# Side-chain swaps in an antibody Fv against a ketosteroid isomerase-like protein

The target was a ketosteroid isomerase-like protein from Phyllobacterium: MTTASDTIDVAAIEQCEERLRLAMLAGDVEALKKLLAEDLTFIDHQGRRVDKAADLEIYRNGVLEFMNIEVLDRVIKPLDNVALVSLRARVTGTYYGEKFSEKLAYTRVWSRKSNAWTVISVHCSRITM

The starting binder was an antibody Fv: VH: QVQLQESGPGLVKPSETLSLTCTVSGFSVKYYYWHWVRQAPGKGLEWLGVIIRNGITKYNTPFTSRLTISVDTSKNQFSLKLSSVTAADTAVYYCARSGYNSAFHWGQGTLVTVSS VL: EIVLTQSPDFQSVTPKEKVTITCRASQSVETSLHWYQQKPDQSPKLLIKHASILMSGIPSRFSGSGSGTDFTLTINSLEAEDAATYYCQQSDSSHYTFGQGTKLEIK

In silico complex, binder last:
């Protein structure tokens, strides 16, 4: 059941998700620093545990450069000061300069602290089909 | 902070070989695409060639007989040699990094003058 | 060889005006078209990659659009610091080419 409060939180999270997408596309490390929590936990599509510093470094070093991030679908479940985002995306870009094209599933957890939303947890898996 | 820096002689005599090195920081030269581009005074940008991580090179057609691009992984550098130079080869020379089908990230540029 | 033709070659512009620079490719490059700004005695600076992706630190008055053969760089409200030469560049892995450049000057 959606309430007026849930509707407002969904719109806010949609804006945060779009800011995150654009920051990833531009390789905007300063924007990513603001969107990611200091205690971020991230399990990547290979099952490796990645912290905030490691995640930022692959953008800073140009190891990962996105060409496109296309959101295929997205479900947002606001839970007061937390929001769960489940999405699938088609991503293309370069990794160490080599082209990749993948479909990925994400669960992202946003947390609101002092009226600012940051990502505290990410789990990513590869969609092979 | 400087990630790509060109170095080499600023003056080269006609008929000799122009030799430049690009020192790479923060990236491994074993990966990515490594380019040379030049710009004659008051003119536009001219792509010279590229070397990729497995040593394969592609050269712009006018330069195929004179140009050699190489990589030294132990020094994290890549290099340009342009033989039989003339005054027409006077230009600012840039090194650059890219990936597959991607934009260039440019070095600082170095002026090379071909004059007796 | 893919030839990139920019228009105009030169434009003298008044601050706060909208400026449009076009780049036409002799054959499709899909979205592998990039825009650079170059000021005198400086390296080219990447403004926009893959036709429309604005790079970090570039003012939002810059935008890019297009795909295939026809591409546009737009400066919505020109500032004095935007006086420079602008180049389009295609990144087909078989051959790389630049447009001839567009020089913008302040009136």
């Amino acid at each position: 059941m959606t309430t007026a409060s849930d509707t407002i939180d969904v719109a806010a999270i949609e804006q945060c998700e779009e800011r995150l997408r654009l920051a990833m596309l531009a390789g905007d490390v300063e924007a990513l620093k603001k969107l990611l929590a200091e205690d971020l936990t991230f399990i990547d599509h290979q099952g490796r545990r990645v912290d905030k510093a490691a995640d930022l470094e692959i953008y800073r070093n140009g190891v990962l450069e996105f060409m496109n991030i296309e959101v295929l679908d997205r479900v947002i479940k606001p839970l007061d000061n937390v929001a769960l985002v489940s999405l699938r995306a088609r991503v293309t870009g370069t990794y160490y300069g080599e082209k990749f094209s993948e479909k990925l599933a994400y669960t992202r957890v946003w947390s609101r602290k002092s009226n600012a939303w940051t990502v505290i947890s990410v789990h990513c898996s590869r969609i092979t089909m | 902070q400087v990630q790509l820096q060109e170095s080499g002689p600023g003056l080269v005599k006609p008929s000799e070989t122009l030799s430049l090195t690009c020192t790479v920081s923060g990236f491994s030269v074993k990966y990515y695409y490594w380019h040379w581009v030049r710009q004659a005074p008051g003119k536009g940008l001219e792509w010279l060639g590229v070397i990729i991580r497995n040593g394969i090179t592609k050269y712009n057609t006018p330069f195929t007989s004179r140009l050699t691009i190489s990589v030294d992984t132990s020094k994290n550098q890549f290099s340009l040699k342009l033989s039989s130079v003339t005054a027409a080869d006077t230009a600012v020379y840039y090194c650059a990094r890219s990936g597959y089908n991607s934009a260039f990230h440019w070095g600082q540029g170095t002026l090379v003058t071909v004059s007796s | 060889e893919i030839v990139l033709t920019q228009s105009p070659d030169f434009q003298s512009v008044t601050p706060k005006e909208k400026v449009t620079i076009t780049c036409r490719a002799s054959q499709s490059v899909e979205t592998s078209l990039h825009w650079y700004q170059q000021k005198p005695d400086q390296s080219p600076k990447l403004l926009i990659k893959h036709a429309s992706i604005l790079m970090s630190g570039i003012p939002s008055r810059f935008s890019g659009s297009g795909s295939g053969t026809d591409f546009t760089l737009t400066i919505n409200s020109l500032e004095a610091e935007d006086a420079a030469t602008y180049y389009c560049q295609q990144s087909d892995s078989s051959h790389y080419t630049f447009g001839q450049g567009t020089k913008l000057e302040i009136k």

Residues are numbered sequentially along each chain, with binder residues marked VH or VL. All structures and binding outcomes here were predicted by computer, and none was measured in an experiment.

The site comprised three stretches of the target. Leu25, Ala26 and Asp28 lay in a helix and the loop after it. Arg60 to Met67 ran from another helix through a loop into a strand, and Thr94 to Lys99 spanned a loop between strands, exposing Tyr96 and Gly97. VH mainly faced the latter two stretches, while VL reached Leu25, Asp28, Phe66 and Met67.

Each variant was made from, and compared with, the current lead, meaning the best design up to that point.

## Tyrosine in place of VH Arg97

Tyrosine in place of VH Arg97, in CDR-H3, reduced predicted binding. The arginine had formed a salt bridge with target Glu65, which a neutral tyrosine could not reproduce. The variant could not be placed reliably on the target, and the starting design remained the current lead.

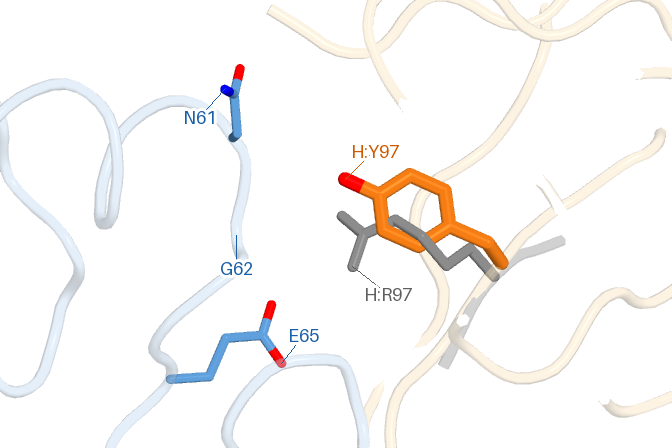
Tyrosine (orange, the new side chain) in place of VH Arg97 (gray, the old one) is shown with target Asn61, Gly62 and Glu65 (blue). These views use one predicted model apiece and draw its polar contacts as dashes; only those that persist from model to model count as bonds in the text.

## Phenylalanine in place of VH Tyr32, valine in place of VH Tyr100

Phenylalanine in place of VH Tyr32 in CDR-H1, together with valine in place of VH Tyr100 in CDR-H3, greatly improved predicted binding. Phenylalanine kept the ring's packing against target Tyr96 and Gly97 and added Gly62, although a backbone hydrogen bond to Tyr96 disappeared. Valine preserved both the backbone hydrogen bond with target Gly97 and the contact with Lys99.

Elsewhere, VH Arg97 traded its salt bridge for a hydrogen bond to the target Asn61 backbone, and VH Phe27 lost touch with target Gly62. VH Asn101 gained a hydrogen bond to target Lys99, and VL Ile53 reached target Met67. Neither swap could be credited alone, and both were carried forward.

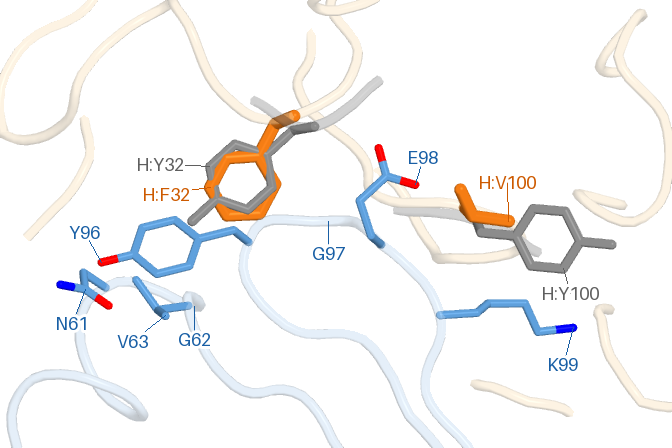
Phenylalanine in place of VH Tyr32 and valine in place of VH Tyr100 appear with target Gly62, Tyr96, Gly97 and Lys99.

## Asparagine in place of VH Phe32, tyrosine in place of VH Val100

With asparagine in place of VH Phe32 and tyrosine in place of VH Val100, predicted binding was sharply reduced. No dependable complex emerged. Since the starting design had accommodated VH Tyr100, one plausible cause was losing the ring that lay against target Gly62, Tyr96 and Gly97. Neither swap was kept.

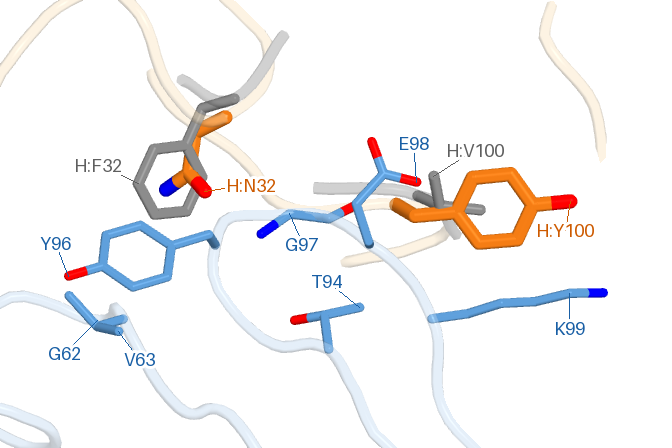
Asparagine in place of VH Phe32 and tyrosine in place of VH Val100 appear with target Gly62, Tyr96, Gly97 and Lys99.

## Glycine in place of VH Phe32

On its own, glycine in place of VH Phe32 greatly reduced predicted binding and was discarded. The binder's position became uncertain. Glycines such as target Gly62 and Gly97 leave backbone exposed for a flat ring to rest on, so removing the ring probably left a gap and may also have loosened CDR-H1.

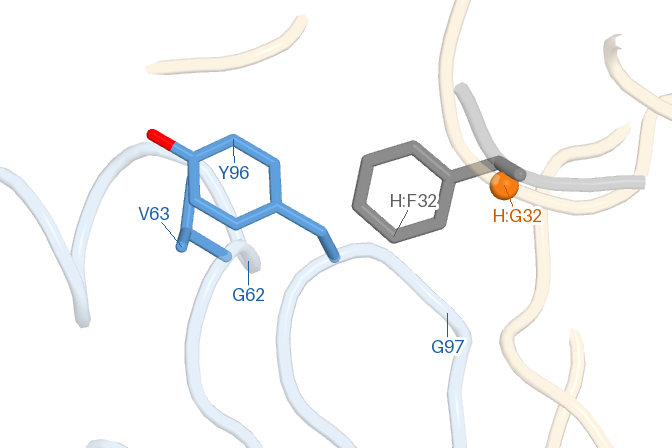
Glycine in place of VH Phe32 is shown with target Gly62, Val63, Tyr96 and Gly97.

## Serine in place of VH Arg97, glycine in place of VH Ser102

Two CDR-H3 swaps, serine in place of VH Arg97 and glycine in place of VH Ser102, left predicted binding much reduced. The arginine had reached the target Asn61 backbone, whereas VH Ser102 had only grazed target Glu65 and Thr94. Lost reach or added flexibility could have been responsible, but there was no trustworthy structure to consult. The current lead stood.

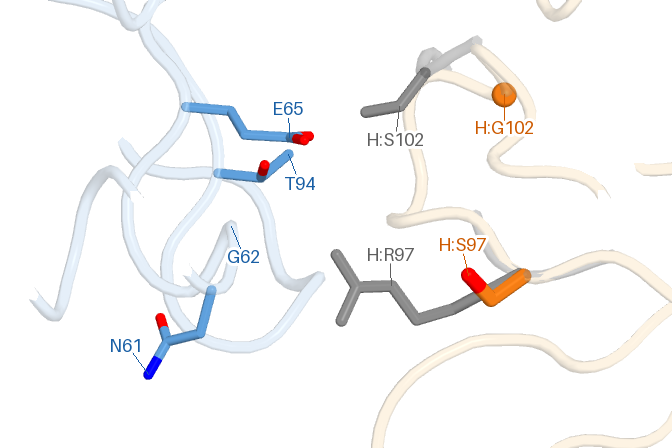
Serine in place of VH Arg97 and glycine in place of VH Ser102 are overlaid on the earlier design's pose, near target Asn61, Glu65 and Thr94.

## Isoleucine in place of VH Arg53, leucine in place of VL His50

With isoleucine in place of VH Arg53 in CDR-H2 and leucine in place of VL His50 in CDR-L2, predicted binding was strongly reduced. Isoleucine still touched target Glu98 but could not form arginine's salt bridge with it. Leucine retained histidine's contact with target Met67, while VL Ile53 lost its own. Either loss may have mattered, and the pair was dropped.

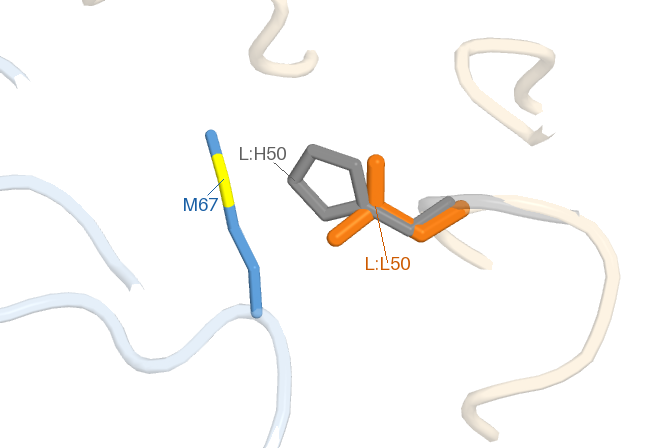
Leucine in place of VL His50 is shown beside target Met67.

## Phenylalanine in place of VL Ile53

Phenylalanine in place of VL Ile53, in CDR-L2, reduced predicted binding by a wide margin. Isoleucine had rested against target Leu25 and Met67. A larger, rigid ring may not have fitted this hydrophobic patch, though the variant's placement was too uncertain to confirm a clash. Isoleucine stayed.

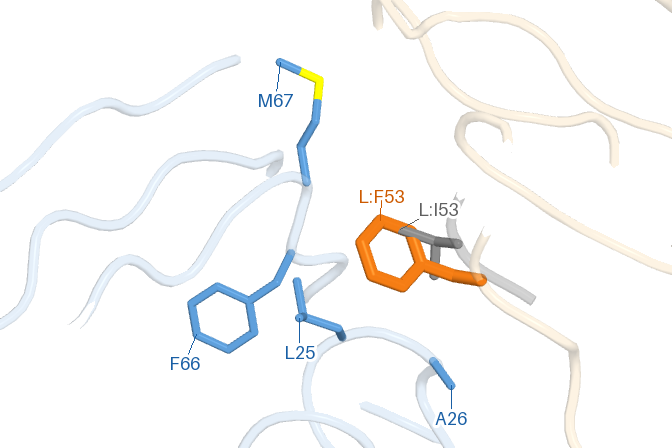
Phenylalanine in place of VL Ile53 appears with target Leu25, Ala26, Phe66 and Met67.

## Valine in place of VH Phe32 and of VL His50

Putting valine in place of both VH Phe32 and VL His50 greatly reduced predicted binding. The complex was poorly defined. A short, branched side chain may have failed to cover target Gly62, Tyr96 and Gly97 as phenylalanine had, or to reach target Met67 as histidine had. Both swaps were set aside.

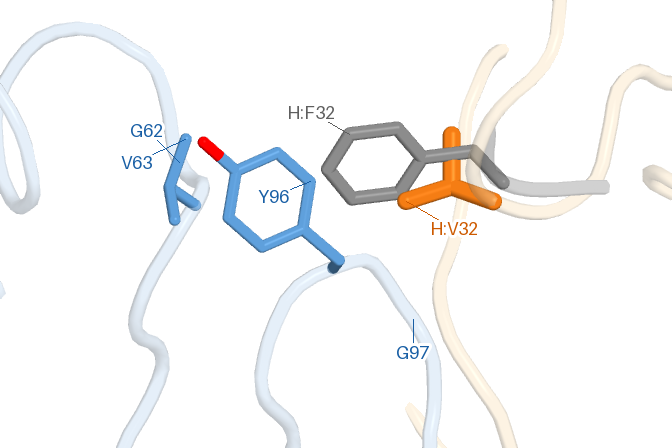
Valine in place of VH Phe32 is shown with target Gly62, Val63, Tyr96 and Gly97.

## Phenylalanine in place of VL Lys49

A framework swap, phenylalanine in place of VL Lys49, severely reduced predicted binding. Lysine had hydrogen-bonded to the backbones of target Leu25 and Phe66, linking two stretches of the site. A phenyl ring cannot donate those bonds, which plausibly explained why no convincing complex was found. Lysine was retained.

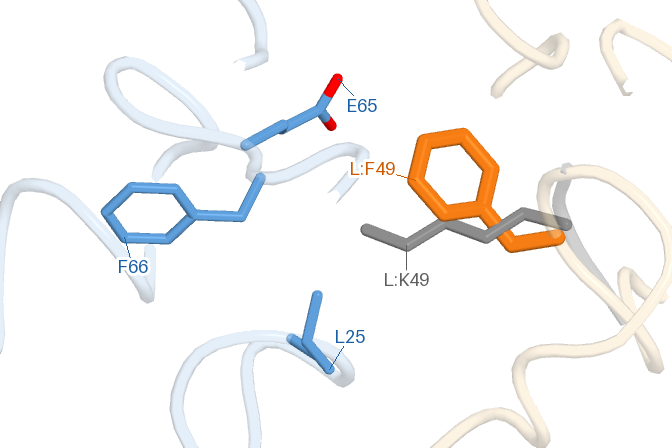
Phenylalanine in place of VL Lys49 is overlaid on the earlier design's pose, near target Leu25, Glu65 and Phe66.

## Glutamine in place of VH Tyr31, isoleucine in place of VL Ser56

Glutamine in place of VH Tyr31 in CDR-H1 and isoleucine in place of VL Ser56 in CDR-L2 together reduced predicted binding steeply. They removed a ring that had rested on target Tyr96 and a serine that had hydrogen-bonded to target Asp28. Either could have mattered, and no reliable arrangement emerged to distinguish them. Neither swap was adopted.

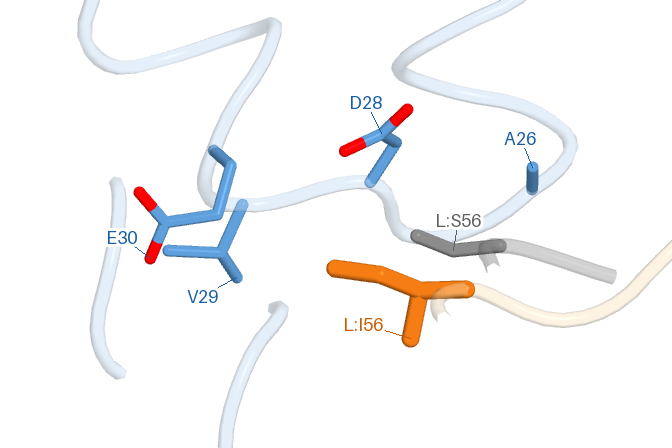
Isoleucine in place of VL Ser56 appears with target Ala26, Asp28, Val29 and Glu30.

## Lysine in place of VH Arg53

Lysine in place of VH Arg53 improved predicted binding, and this variant became the current lead. Lysine kept the salt bridge to target Glu98 without arginine's packing against it. Set beside the isoleucine variant, this suggested that charge mattered more than packing here, although the contacts did not explain why lysine surpassed arginine.

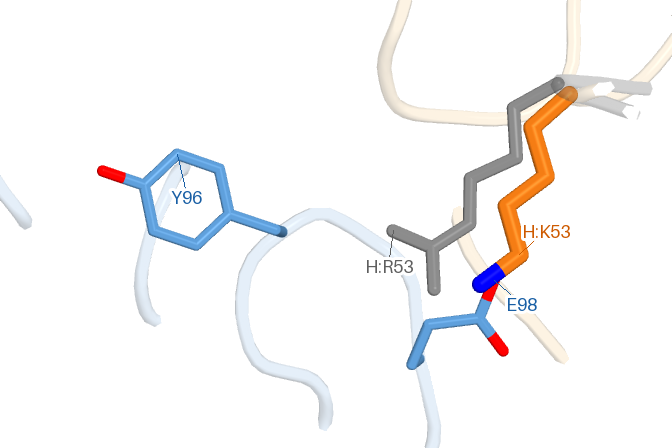
Lysine in place of VH Arg53 is shown with target Tyr96 and Glu98.

## Serine in place of VL Glu30

With serine in place of VL Glu30, in CDR-L1, predicted binding was essentially unchanged. Neither side chain touched the target consistently, which probably explained why removing the charge had little effect. Glutamate stayed.

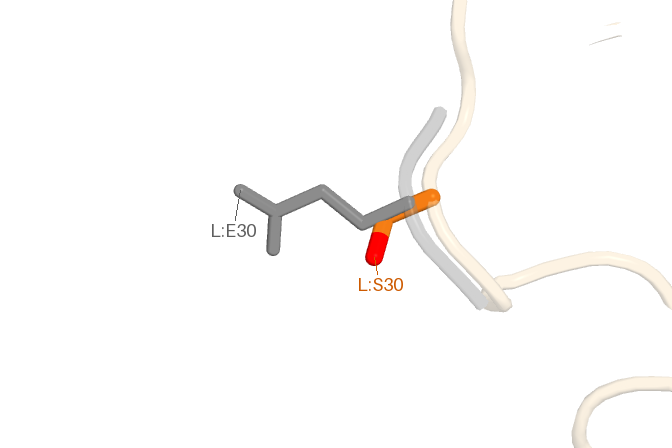
Serine in place of VL Glu30 is shown, with no target residue near enough to be drawn.

## Glutamine in place of VH Phe32, histidine in place of VH Gly99

Glutamine in place of VH Phe32, combined with histidine in place of VH Gly99 in CDR-H3, sharply reduced predicted binding. Glutamine lacked the ring that had covered target Gly62, Tyr96 and Gly97. Histidine may have crowded a spot where glycine had just brushed target Gly97. The variant found no clear placement and was discarded.

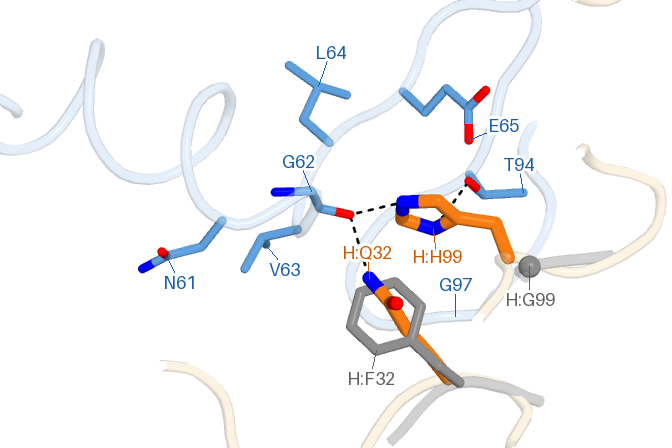
Histidine in place of VH Gly99 and glutamine in place of VH Phe32 appear with target Gly62, Val63, Glu65, Thr94 and Gly97.

## Glutamine in place of VH Val100, threonine in place of VH Ser102

Glutamine in place of VH Val100 and threonine in place of VH Ser102 jointly improved predicted binding. Glutamine kept the backbone hydrogen bond with target Gly97 and the packing against Lys99, and added a hydrogen bond to the Lys99 backbone. Threonine, one methyl group larger than serine, settled against target Thr94. Either gain could have contributed, and both swaps entered the current lead.

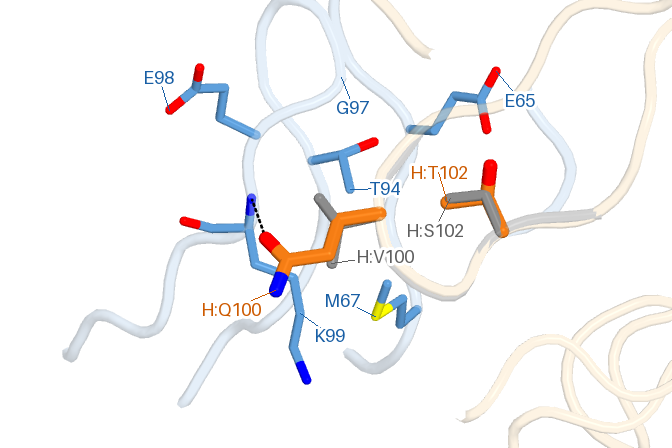
Glutamine in place of VH Val100 and threonine in place of VH Ser102 appear with target Thr94, Gly97 and Lys99.

## Histidine in place of VH Phe32

Histidine in place of VH Phe32 left predicted binding about unchanged. Its ring still lay against target Tyr96 and Gly97, and hydrogen bonds to the Gly62 and Gly97 backbones may have offset lost packing against Gly62. A flat ring thus seemed to matter more than hydrophobicity alone. Phenylalanine was kept.

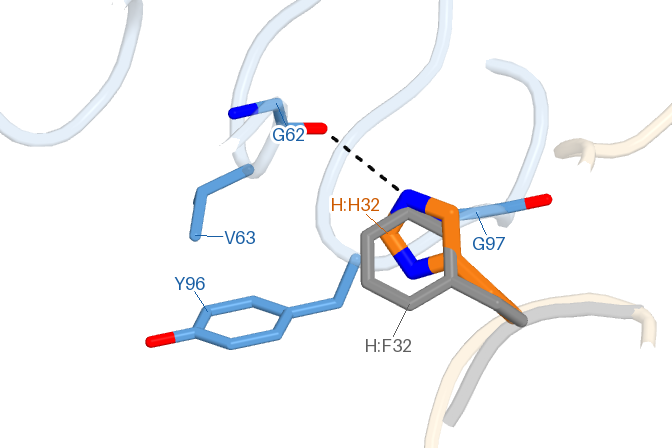
Histidine in place of VH Phe32 is shown with target Gly62, Val63, Tyr96 and Gly97.

## The final design and what the target favored

The best design overall was this Fv: VH: QVQLQESGPGLVKPSETLSLTCTVSGFSVKYFYWHWVRQAPGKGLEWLGVIIKNGITKYNTPFTSRLTISVDTSKNQFSLKLSSVTAADTAVYYCARSGQNTAFHWGQGTLVTVSS VL: EIVLTQSPDFQSVTPKEKVTITCRASQSVETSLHWYQQKPDQSPKLLIKHASILMSGIPSRFSGSGSGTDFTLTINSLEAEDAATYYCQQSDSSHYTFGQGTKLEIK

It differed from the start at VH Phe32, Lys53, Gln100 and Thr102. Its predicted binding was greatly improved, and its interface was modelled with confidence.

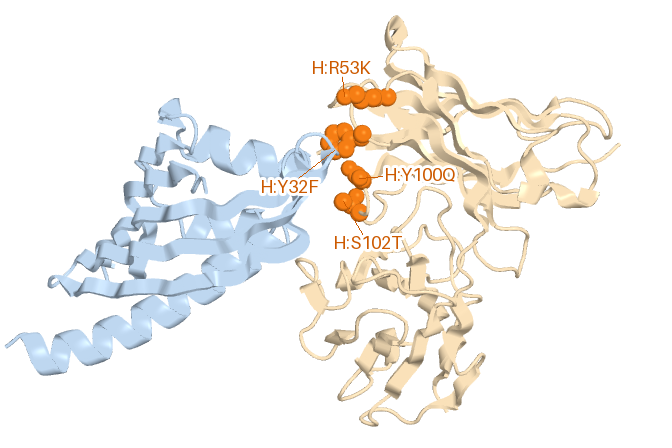
The whole final complex is shown, target in pale blue and binder in pale orange, with side chains that differ from the start as orange spheres.

The predictions favored a flat ring, phenylalanine or histidine, at VH position 32 against target Tyr96 and Gly97, with VH Tyr31 alongside. They favored positive charges facing the target's glutamates: VH Lys53 for Glu98, and VH Arg97, which in the final design reached both Glu65 and the Asn61 backbone. As a pair, VH Gln100 and Thr102 suited target Lys99 and Thr94.

On the VL side, they favored a hydrogen-bond donor, VL Lys49, for the target Leu25 and Phe66 backbones, and aliphatic VL Ile53 against target Leu25 and Met67. VL His50 and Ser56, like VH Tyr31 and Gly99, were replaced only in paired swaps, so the case for keeping them was less direct.

The predictions argued against removing the ring at VH position 32, giving up the positive charge at VH positions 53 or 97, or putting phenylalanine at VL positions 49 or 53.